A tryptophan on a strand of this DUF2284 domain-containing protein from Dehalococcoidia offers a binder a broad aromatic surface. The site around it also takes in several leucines, a lysine-rich stretch and a loop bearing a cysteine. All structures and binding effects here are computed, and none has been tested experimentally.

Target: MNKIKEYSKKLGIDICVEIQPAVLVPEERIRSYCEENKCGSYGRNYTCPPNVGSLDEIRERIKKYGHGYLFQYSRELDLKKDLKKLLKSKDDFHNMILKVEDYTKKEGIEDVWGLIGGNCGLCDTCAIQKDKPCRHPDKARMSLEAIGIDVVNLLDTLGLDSNFHQDRITWTGCILY

Starting minibinder, 67 residues: GKEEKKRELERLMEKHPSARPFIEYNMEDADEDELRAIIKVVRIFEKSGMGDKQFFKFLKEFVRFLQ

Backbone model:
Amino acid sequence: MNKIKEYSKKLGIDICVEIQPAVLVPEERIRSYCEENKCGSYGRNYTCPPNVGSLDEIRERIKKYGHGYLFQYSRELDLKKDLKKLLKSKDDFHNMILKVEDYTKKEGIEDVWGLIGGNCGLCDTCAIQKDKPCRHPDKARMSLEAIGIDVVNLLDTLGLDSNFHQDRITWTGCILY
Amino acid sequence: GKEEKKRELERLMEKHPSARPFIEYNMEDADEDELRAIIKVVRIFEKSGMGDKQFFKFLKEFVRFLQ
């Protein structure tokens, strides 16, 4: 019954919590924060605003799912000097979400929507910048932040640690199914 | 090349003194791809509109927002 949860733990995901998809509330405030381009990805990736669609489209998509799991993957590192570890941990988590999606599909669930933490790092320069199709349409994923989720508030609501830690990175993502 | 990216990082450290510790720590034994990643992060900082003394505030927001 908790096969997805057990599989995620085997991959190295530290936290797996069952959620109702409705806890994911896209917010205009978060979209506006992305538009200020503080993370540097606005408009530069297929998986980042404005290229991910409107908040209303995202809200409608979320309604199509009845079940979900939220995942957290953490690594000890010094955020001031361990950029290589930081970026590797982001990419590792992206791959873990893809593996959880694939596992969930093999368990007989046809429509699984995985959401990562952090921006898509599959390519050095996203194909959208040259007006070409995504090179990895089967692997590219949006983050929770990219669809307008206030991850700090979400974690607080779920009773999970939302504090900033200088000695640790934590990536938060989910699957909806 | 690697030497070109090192020269660019020297220019970035001059322009943004608060980013110097981050750049220097990550440059050590870095290959060309790693140097490119460092440059990318500092360029994002430049575009953020934050002041030159605020690199670590920027970095915290960059990481927190991506989480």

At the start, the binder's second and third helices lie against target K81, L83 and K84, while its fourth helix and tail reach target C39, K80, F164 and the tryptophan, W171. Each round mutates the best design so far and is compared with it.

Problem: What does D to S at position 33, in the third helix, do?

Solution: Computed binding goes up, and S33 stays. The aspartate has no stable contact, whereas serine just reaches target D124. Removing a negative charge near another plausibly eases repulsion.

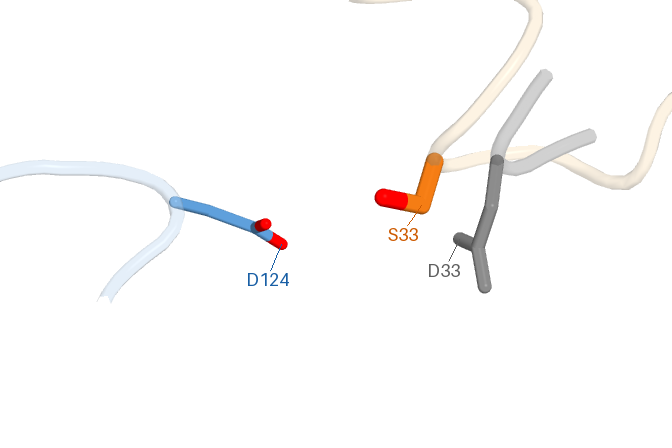
D to S at position 33 near target D124, with the old side chain gray, the new one orange and the target blue. These views use one predicted model apiece and draw its polar contacts as dashes; the description keeps to bonds found in a majority of the models.

Problem: What about F to E at position 56 with F to Y at position 62, both in the fourth helix?

Solution: Predicted binding is improved, and both carry forward. E56 still lies against target K80 and adds a salt bridge, while Y62 keeps the old ring's contact with target C39. The charge pairing is an appealing explanation, but neither mutation is tested alone.

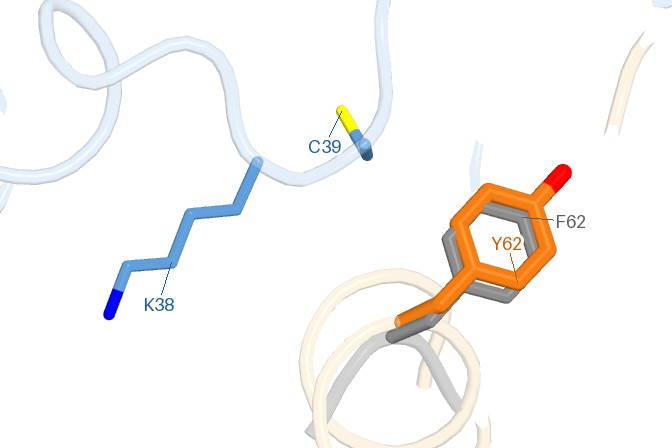
F to Y at position 62, beside target K38 and C39.

Problem: In the same helix, how do L to S at position 59 and Y to D at position 62 fare?

Solution: The variant scores far below the best design so far, with no reliable placement on the target. L59 had rested against target K80, and Y62 against target C39. Small polar replacements may give up too much nonpolar surface.

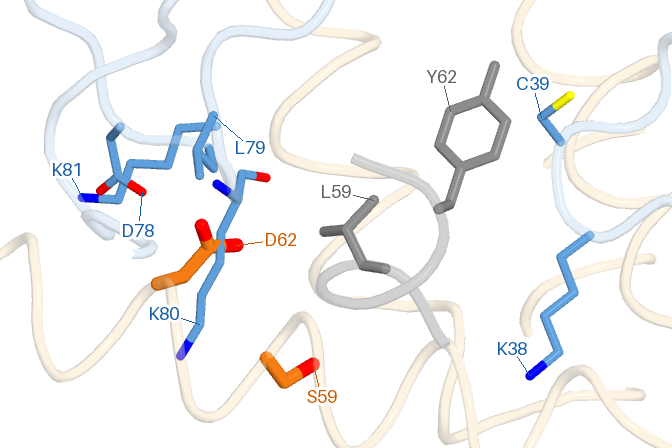
Y to D at position 62 and L to S at position 59, overlaid on the earlier pose near target C39 and K80.

Problem: What follows from I to L at position 44, in the third helix, with L to A at position 59 and K to V at position 60?

Solution: The predicted effect is positive, and all three are kept. L44 touches target C39 and G40 more lightly than isoleucine did, and A59 still meets target K80. V60 retains target F164 and adds K80, perhaps helped by shedding a positive charge beside that lysine. Binder E34 and E56 lose their salt bridges, so the gain does not depend on keeping them.

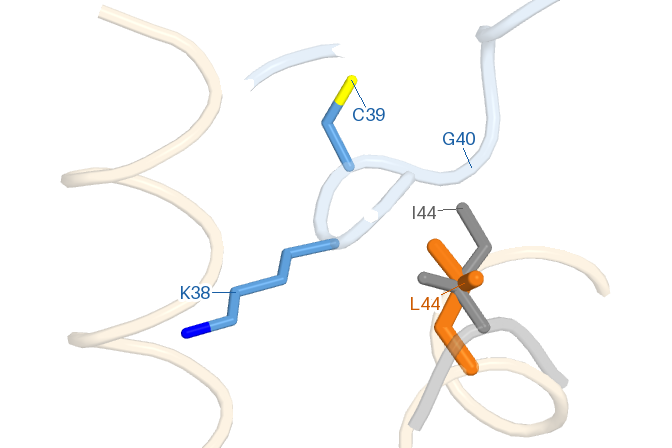
I to L at position 44, next to target K38, C39 and G40.

Problem: What happens with E to Y at position 34, in the third helix?

Solution: Computed binding goes down sharply, and the complex has no dependable arrangement. The glutamate had lain against target K84. A bulky neutral ring may suit that lysine less well than a flexible acid.

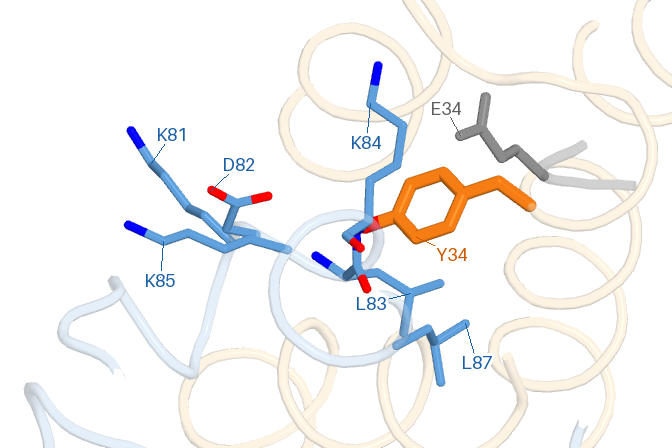
E to Y at position 34, overlaid on the earlier pose near target L83, K84 and L87.

Problem: How about E to D at position 34, L to I at position 44 and, in the fourth helix, R to A at position 64?

Solution: Predicted binding is greatly reduced. Yet D34 still meets target K84, I44 sits against target C39, and A64 keeps target F164. Binder N26 loses a hydrogen bond to the K84 backbone and A59 leaves target K80, hinting at a wider shift that cannot be pinned on one mutation.

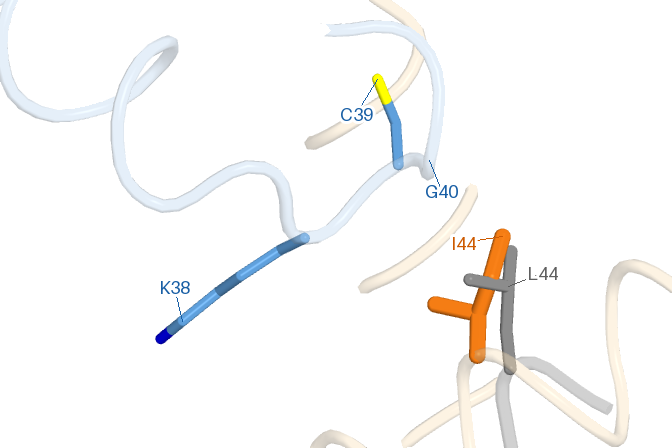
L to I at position 44, by target K38, C39 and G40.

Problem: What is the effect of V to L at position 63, in the fourth helix?

Solution: It scores below the best design so far. Both side chains contact target L79 and L86, but binder A59 now loses target K80. The larger leucine may push the helix slightly out of place.

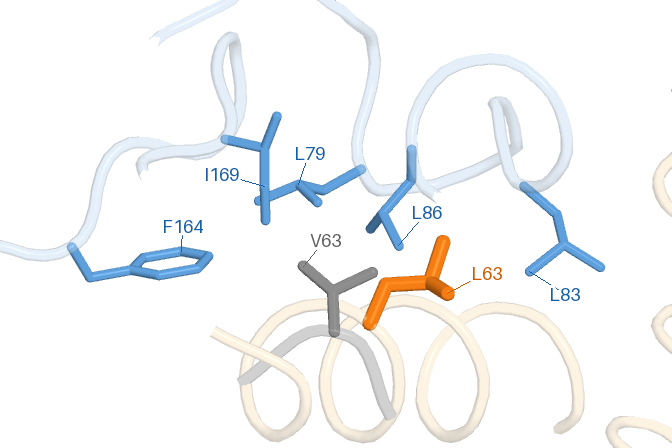
V to L at position 63, among target L79, L83, L86, F164 and I169.

Problem: What comes of D to N at loop position 29, S to L at position 33 and Q to H at terminal position 67?

Solution: The predicted effect is strongly negative. Position 29 grazes target K84 either way. S33 by now hydrogen-bonds to target D124, which leucine's side chain cannot do. H67 keeps a hydrogen bond to the target T170 backbone but trades target I169 for E145 and W171. Either change in contacts could contribute.

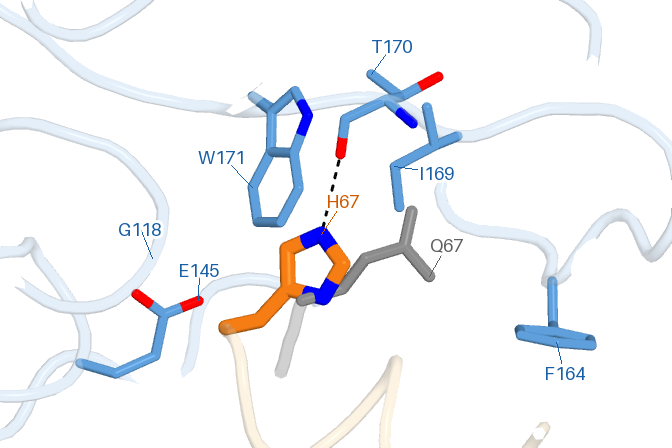
Q to H at position 67, near target E145, I169, T170 and W171.

Problem: Where do F to V at position 22, in the second helix, and A to H at loop position 30 lead?

Solution: Computed binding goes down steeply, with no trustworthy pose. F22 had covered target K81 and L83, and A30 only brushed target K84. Valine may be too short to replace the ring, though histidine could also crowd the loop.

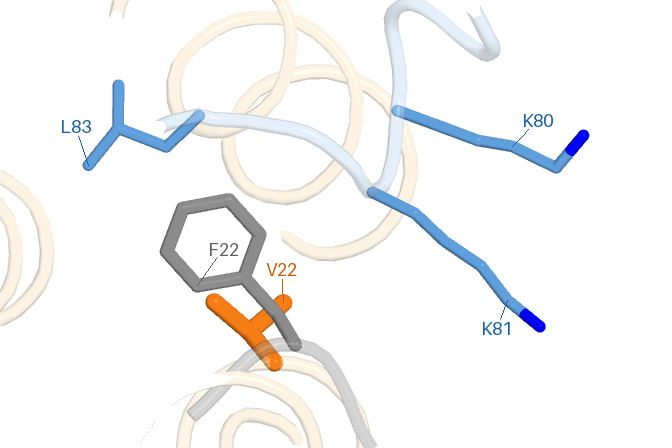
F to V at position 22, overlaid on the earlier pose near target K80, K81 and L83.

Problem: What does Q to D at position 54, in the loop before the fourth helix, do?

Solution: Predicted binding is improved, and D54 is retained. Neither residue holds a lasting contact with the target, although binder L66 gains target K90 and Q67 gains target W171. The effect is presumably indirect, perhaps through aspartate stabilizing the start of the helix.

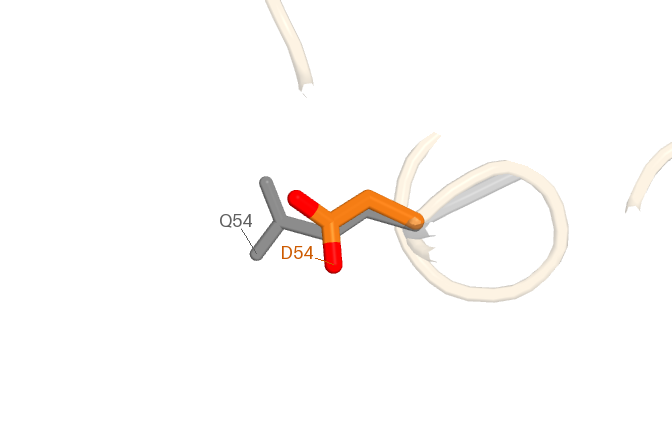
Q to D at position 54, with no target residue close enough to draw.

Problem: What about K to D at loop position 53, D to Q at position 54 and V to K at position 60?

Solution: This combination scores far below the best design so far. Positions 53 and 54 stay clear of the target, while K60 keeps target F164 but exchanges K80 for Q166. The contacts gained in the previous round vanish. Undoing D54 probably costs something, and lysine near target K80 may add repulsion.

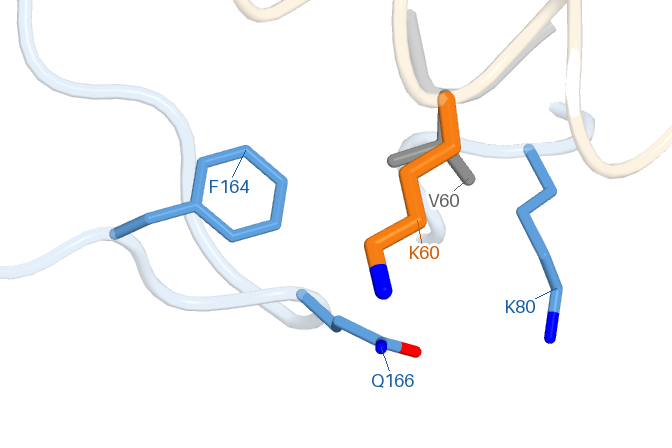
V to K at position 60, near target K80, F164 and Q166.

Problem: How does Y to H at position 25, in the second helix, fare?

Solution: Predicted binding is essentially unchanged, and Y25 stays. Histidine packs less against target D82, but it preserves the hydrogen bond to that residue and the contact with target K81. Either polar ring seems to serve.

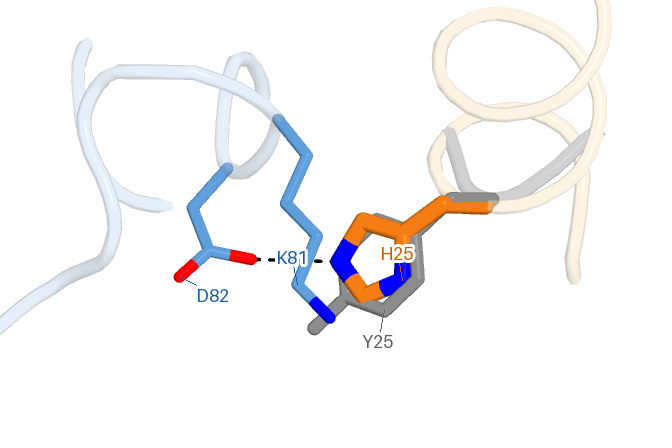
Y to H at position 25, beside target K81 and D82.

Problem: What results from E to D at position 34 with Q to S at position 67?

Solution: Computed binding goes down. D34 remains against target K84, but S67 keeps only target W171, losing I169 and the hydrogen bond to the T170 backbone. Binder N26 and S33 also lose hydrogen bonds. Both replacements are shorter, so lost reach is a plausible cause.

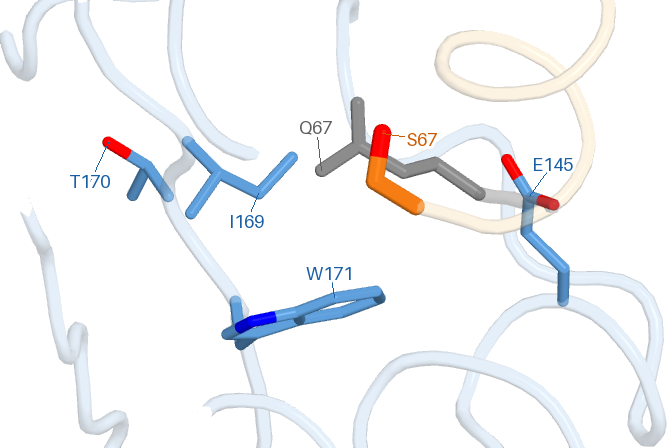
Q to S at position 67, near target E145, I169, T170 and W171.

Problem: In the fourth helix, what do E to D at position 56 and F to A at position 65 do?

Solution: The pair scores about level with the best design so far and is not adopted. D56 still meets target K80, and A65 still meets target K38 and C39. Binder Y62 regains C39, perhaps offsetting the missing ring.

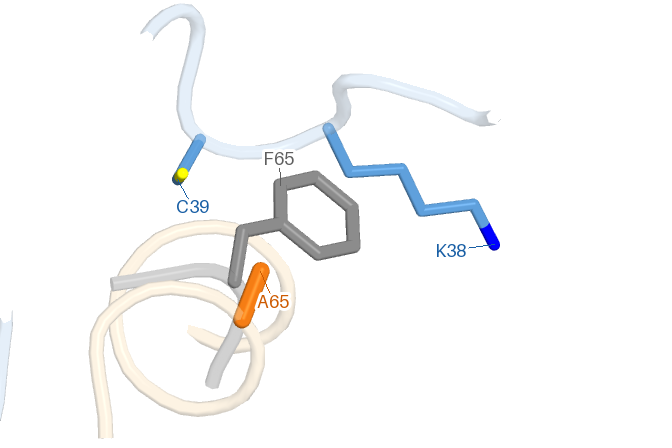
F to A at position 65, beside target K38 and C39.

Problem: What happens with D to W at position 29, L to W at position 66 near the fourth helix's end, and Q to H at position 67?

Solution: Predicted binding is reduced by a wide margin. W29 loses the light touch on target K84. W66 adds target G118 to K90 and W171, but H67 gives up target I169, T170 and W171 and merely skims E145. The added bulk may displace the tail.

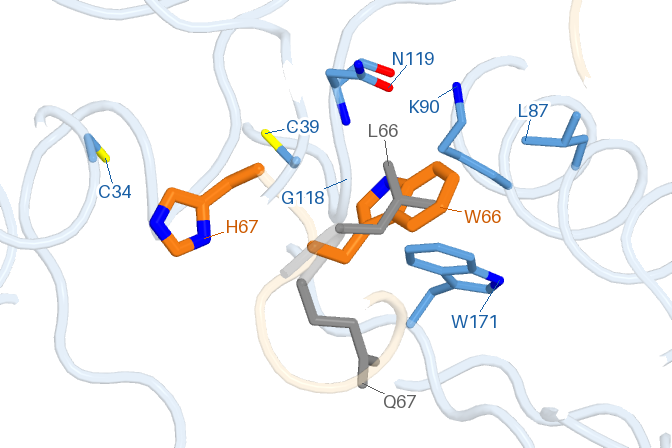
L to W at position 66 and Q to H at position 67, near target K90, G118 and W171.

Problem: What is the effect of Y to L at position 25?

Solution: The predicted effect is large and negative. Leucine keeps target K81 but loses both the packing and the hydrogen bond with target D82, and binder F22, A59 and F65 shed contacts too. Since histidine is tolerated, a ring able to hydrogen-bond appears to matter here.

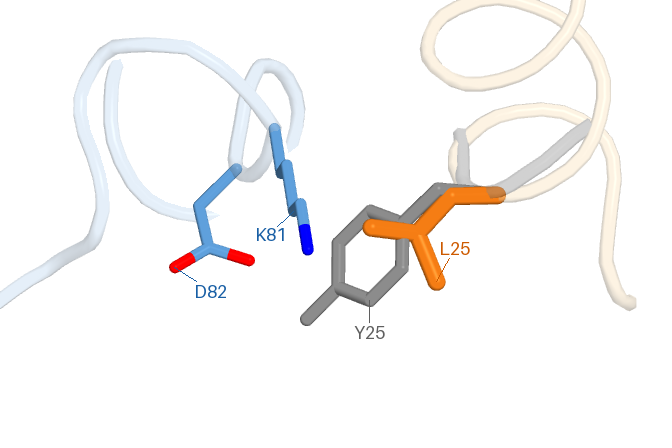
Y to L at position 25, beside target K81 and D82.

Problem: How do K to F at position 40, in the third helix, and V to A at position 63 fare?

Solution: Computed binding goes up, and both are kept. The lysine only grazed target C39, G40 and S41, whereas phenylalanine settles against G40, where the lack of a side chain leaves room for a ring. A63 retains target L79 and L86, and binder V60 now reaches L79. Alanine may let the helix sit closer, consistent with the leucine result, but the credit cannot be divided.

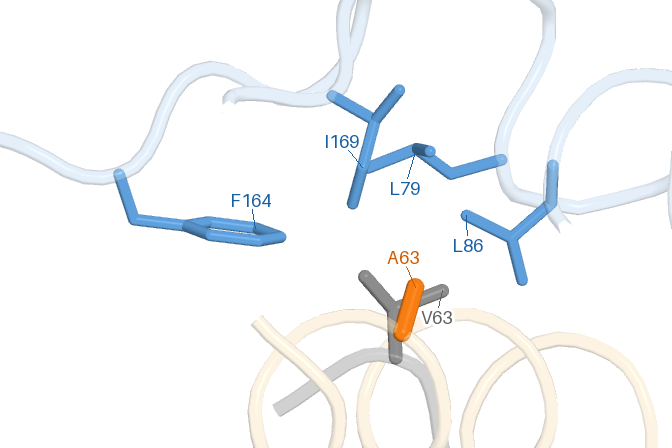
V to A at position 63, among target L79, L86, F164 and I169.

Problem: What about L to Y at position 44, A to S at position 59 and R to E at position 64?

Solution: The variant scores far below the best design so far. Y44 moves from target C39 and G40 to K38. S59 replaces packing against target K80 with a hydrogen bond to its backbone, and E64 stays on target F164. Tyrosine may be too large for leucine's spot, though any of the three could be responsible.

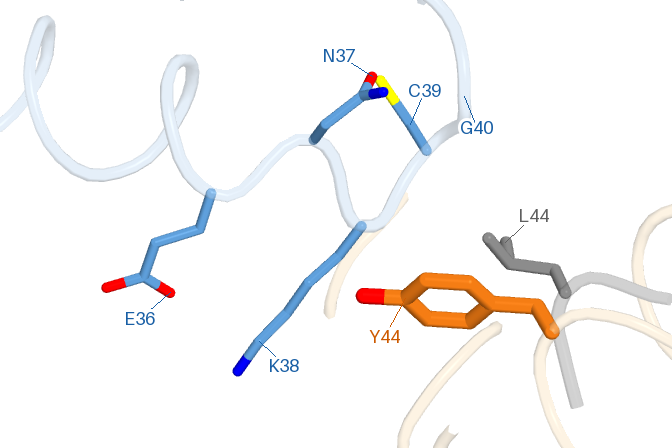
L to Y at position 44, along target residues E36 to G40.

The best design overall comes from round 17. It scores far above the start and has a confidently predicted interface. It carries S33, F40, L44, D54, E56, A59, V60, Y62 and A63.

Final sequence: GKEEKKRELERLMEKHPSARPFIEYNMEDADESELRAIIFVVRLFEKSGMGDKDFEKFAVEYARFLQ

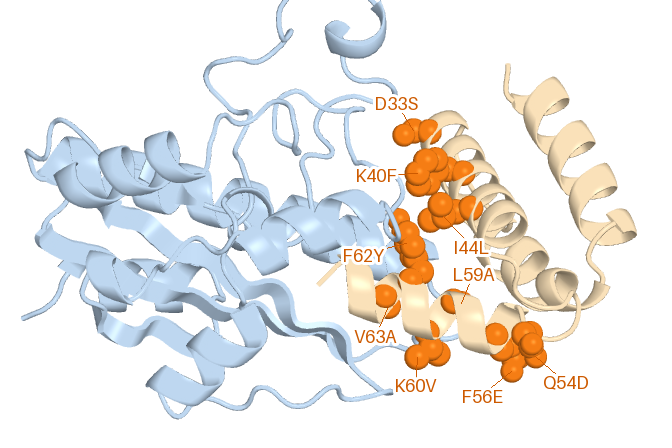
The final complex, with the target pale blue, the binder pale orange and the side chains that differ from the start as orange spheres.

The predictions favor a binder that grips the target's K81 to K84 stretch with F22, a hydrogen-bonding ring at position 25, N26 against the backbone, and glutamate at position 34. Near target D124, they prefer a small polar residue at binder position 33, alongside the salt bridge from binder R36.

Around target L79, K80, L86 and F164, the favored binder side chains are compact and nonpolar: A59, V60 and A63. Binder F40, L44 and Y62 cover target C39 and G40, while L66 and Q67 hold the tail by target W171, with Q67 bonding to the T170 backbone. Several of these preferences rest on combined mutations. Away from the interface, aspartate is favored over glutamine at position 54.

The clearest things to avoid, by these predictions, are leucine at positions 25 and 63 and tyrosine at position 34. Aspartate at 34, serine at 59 and replacements for Q67 are also suspect, though each appears only alongside other mutations.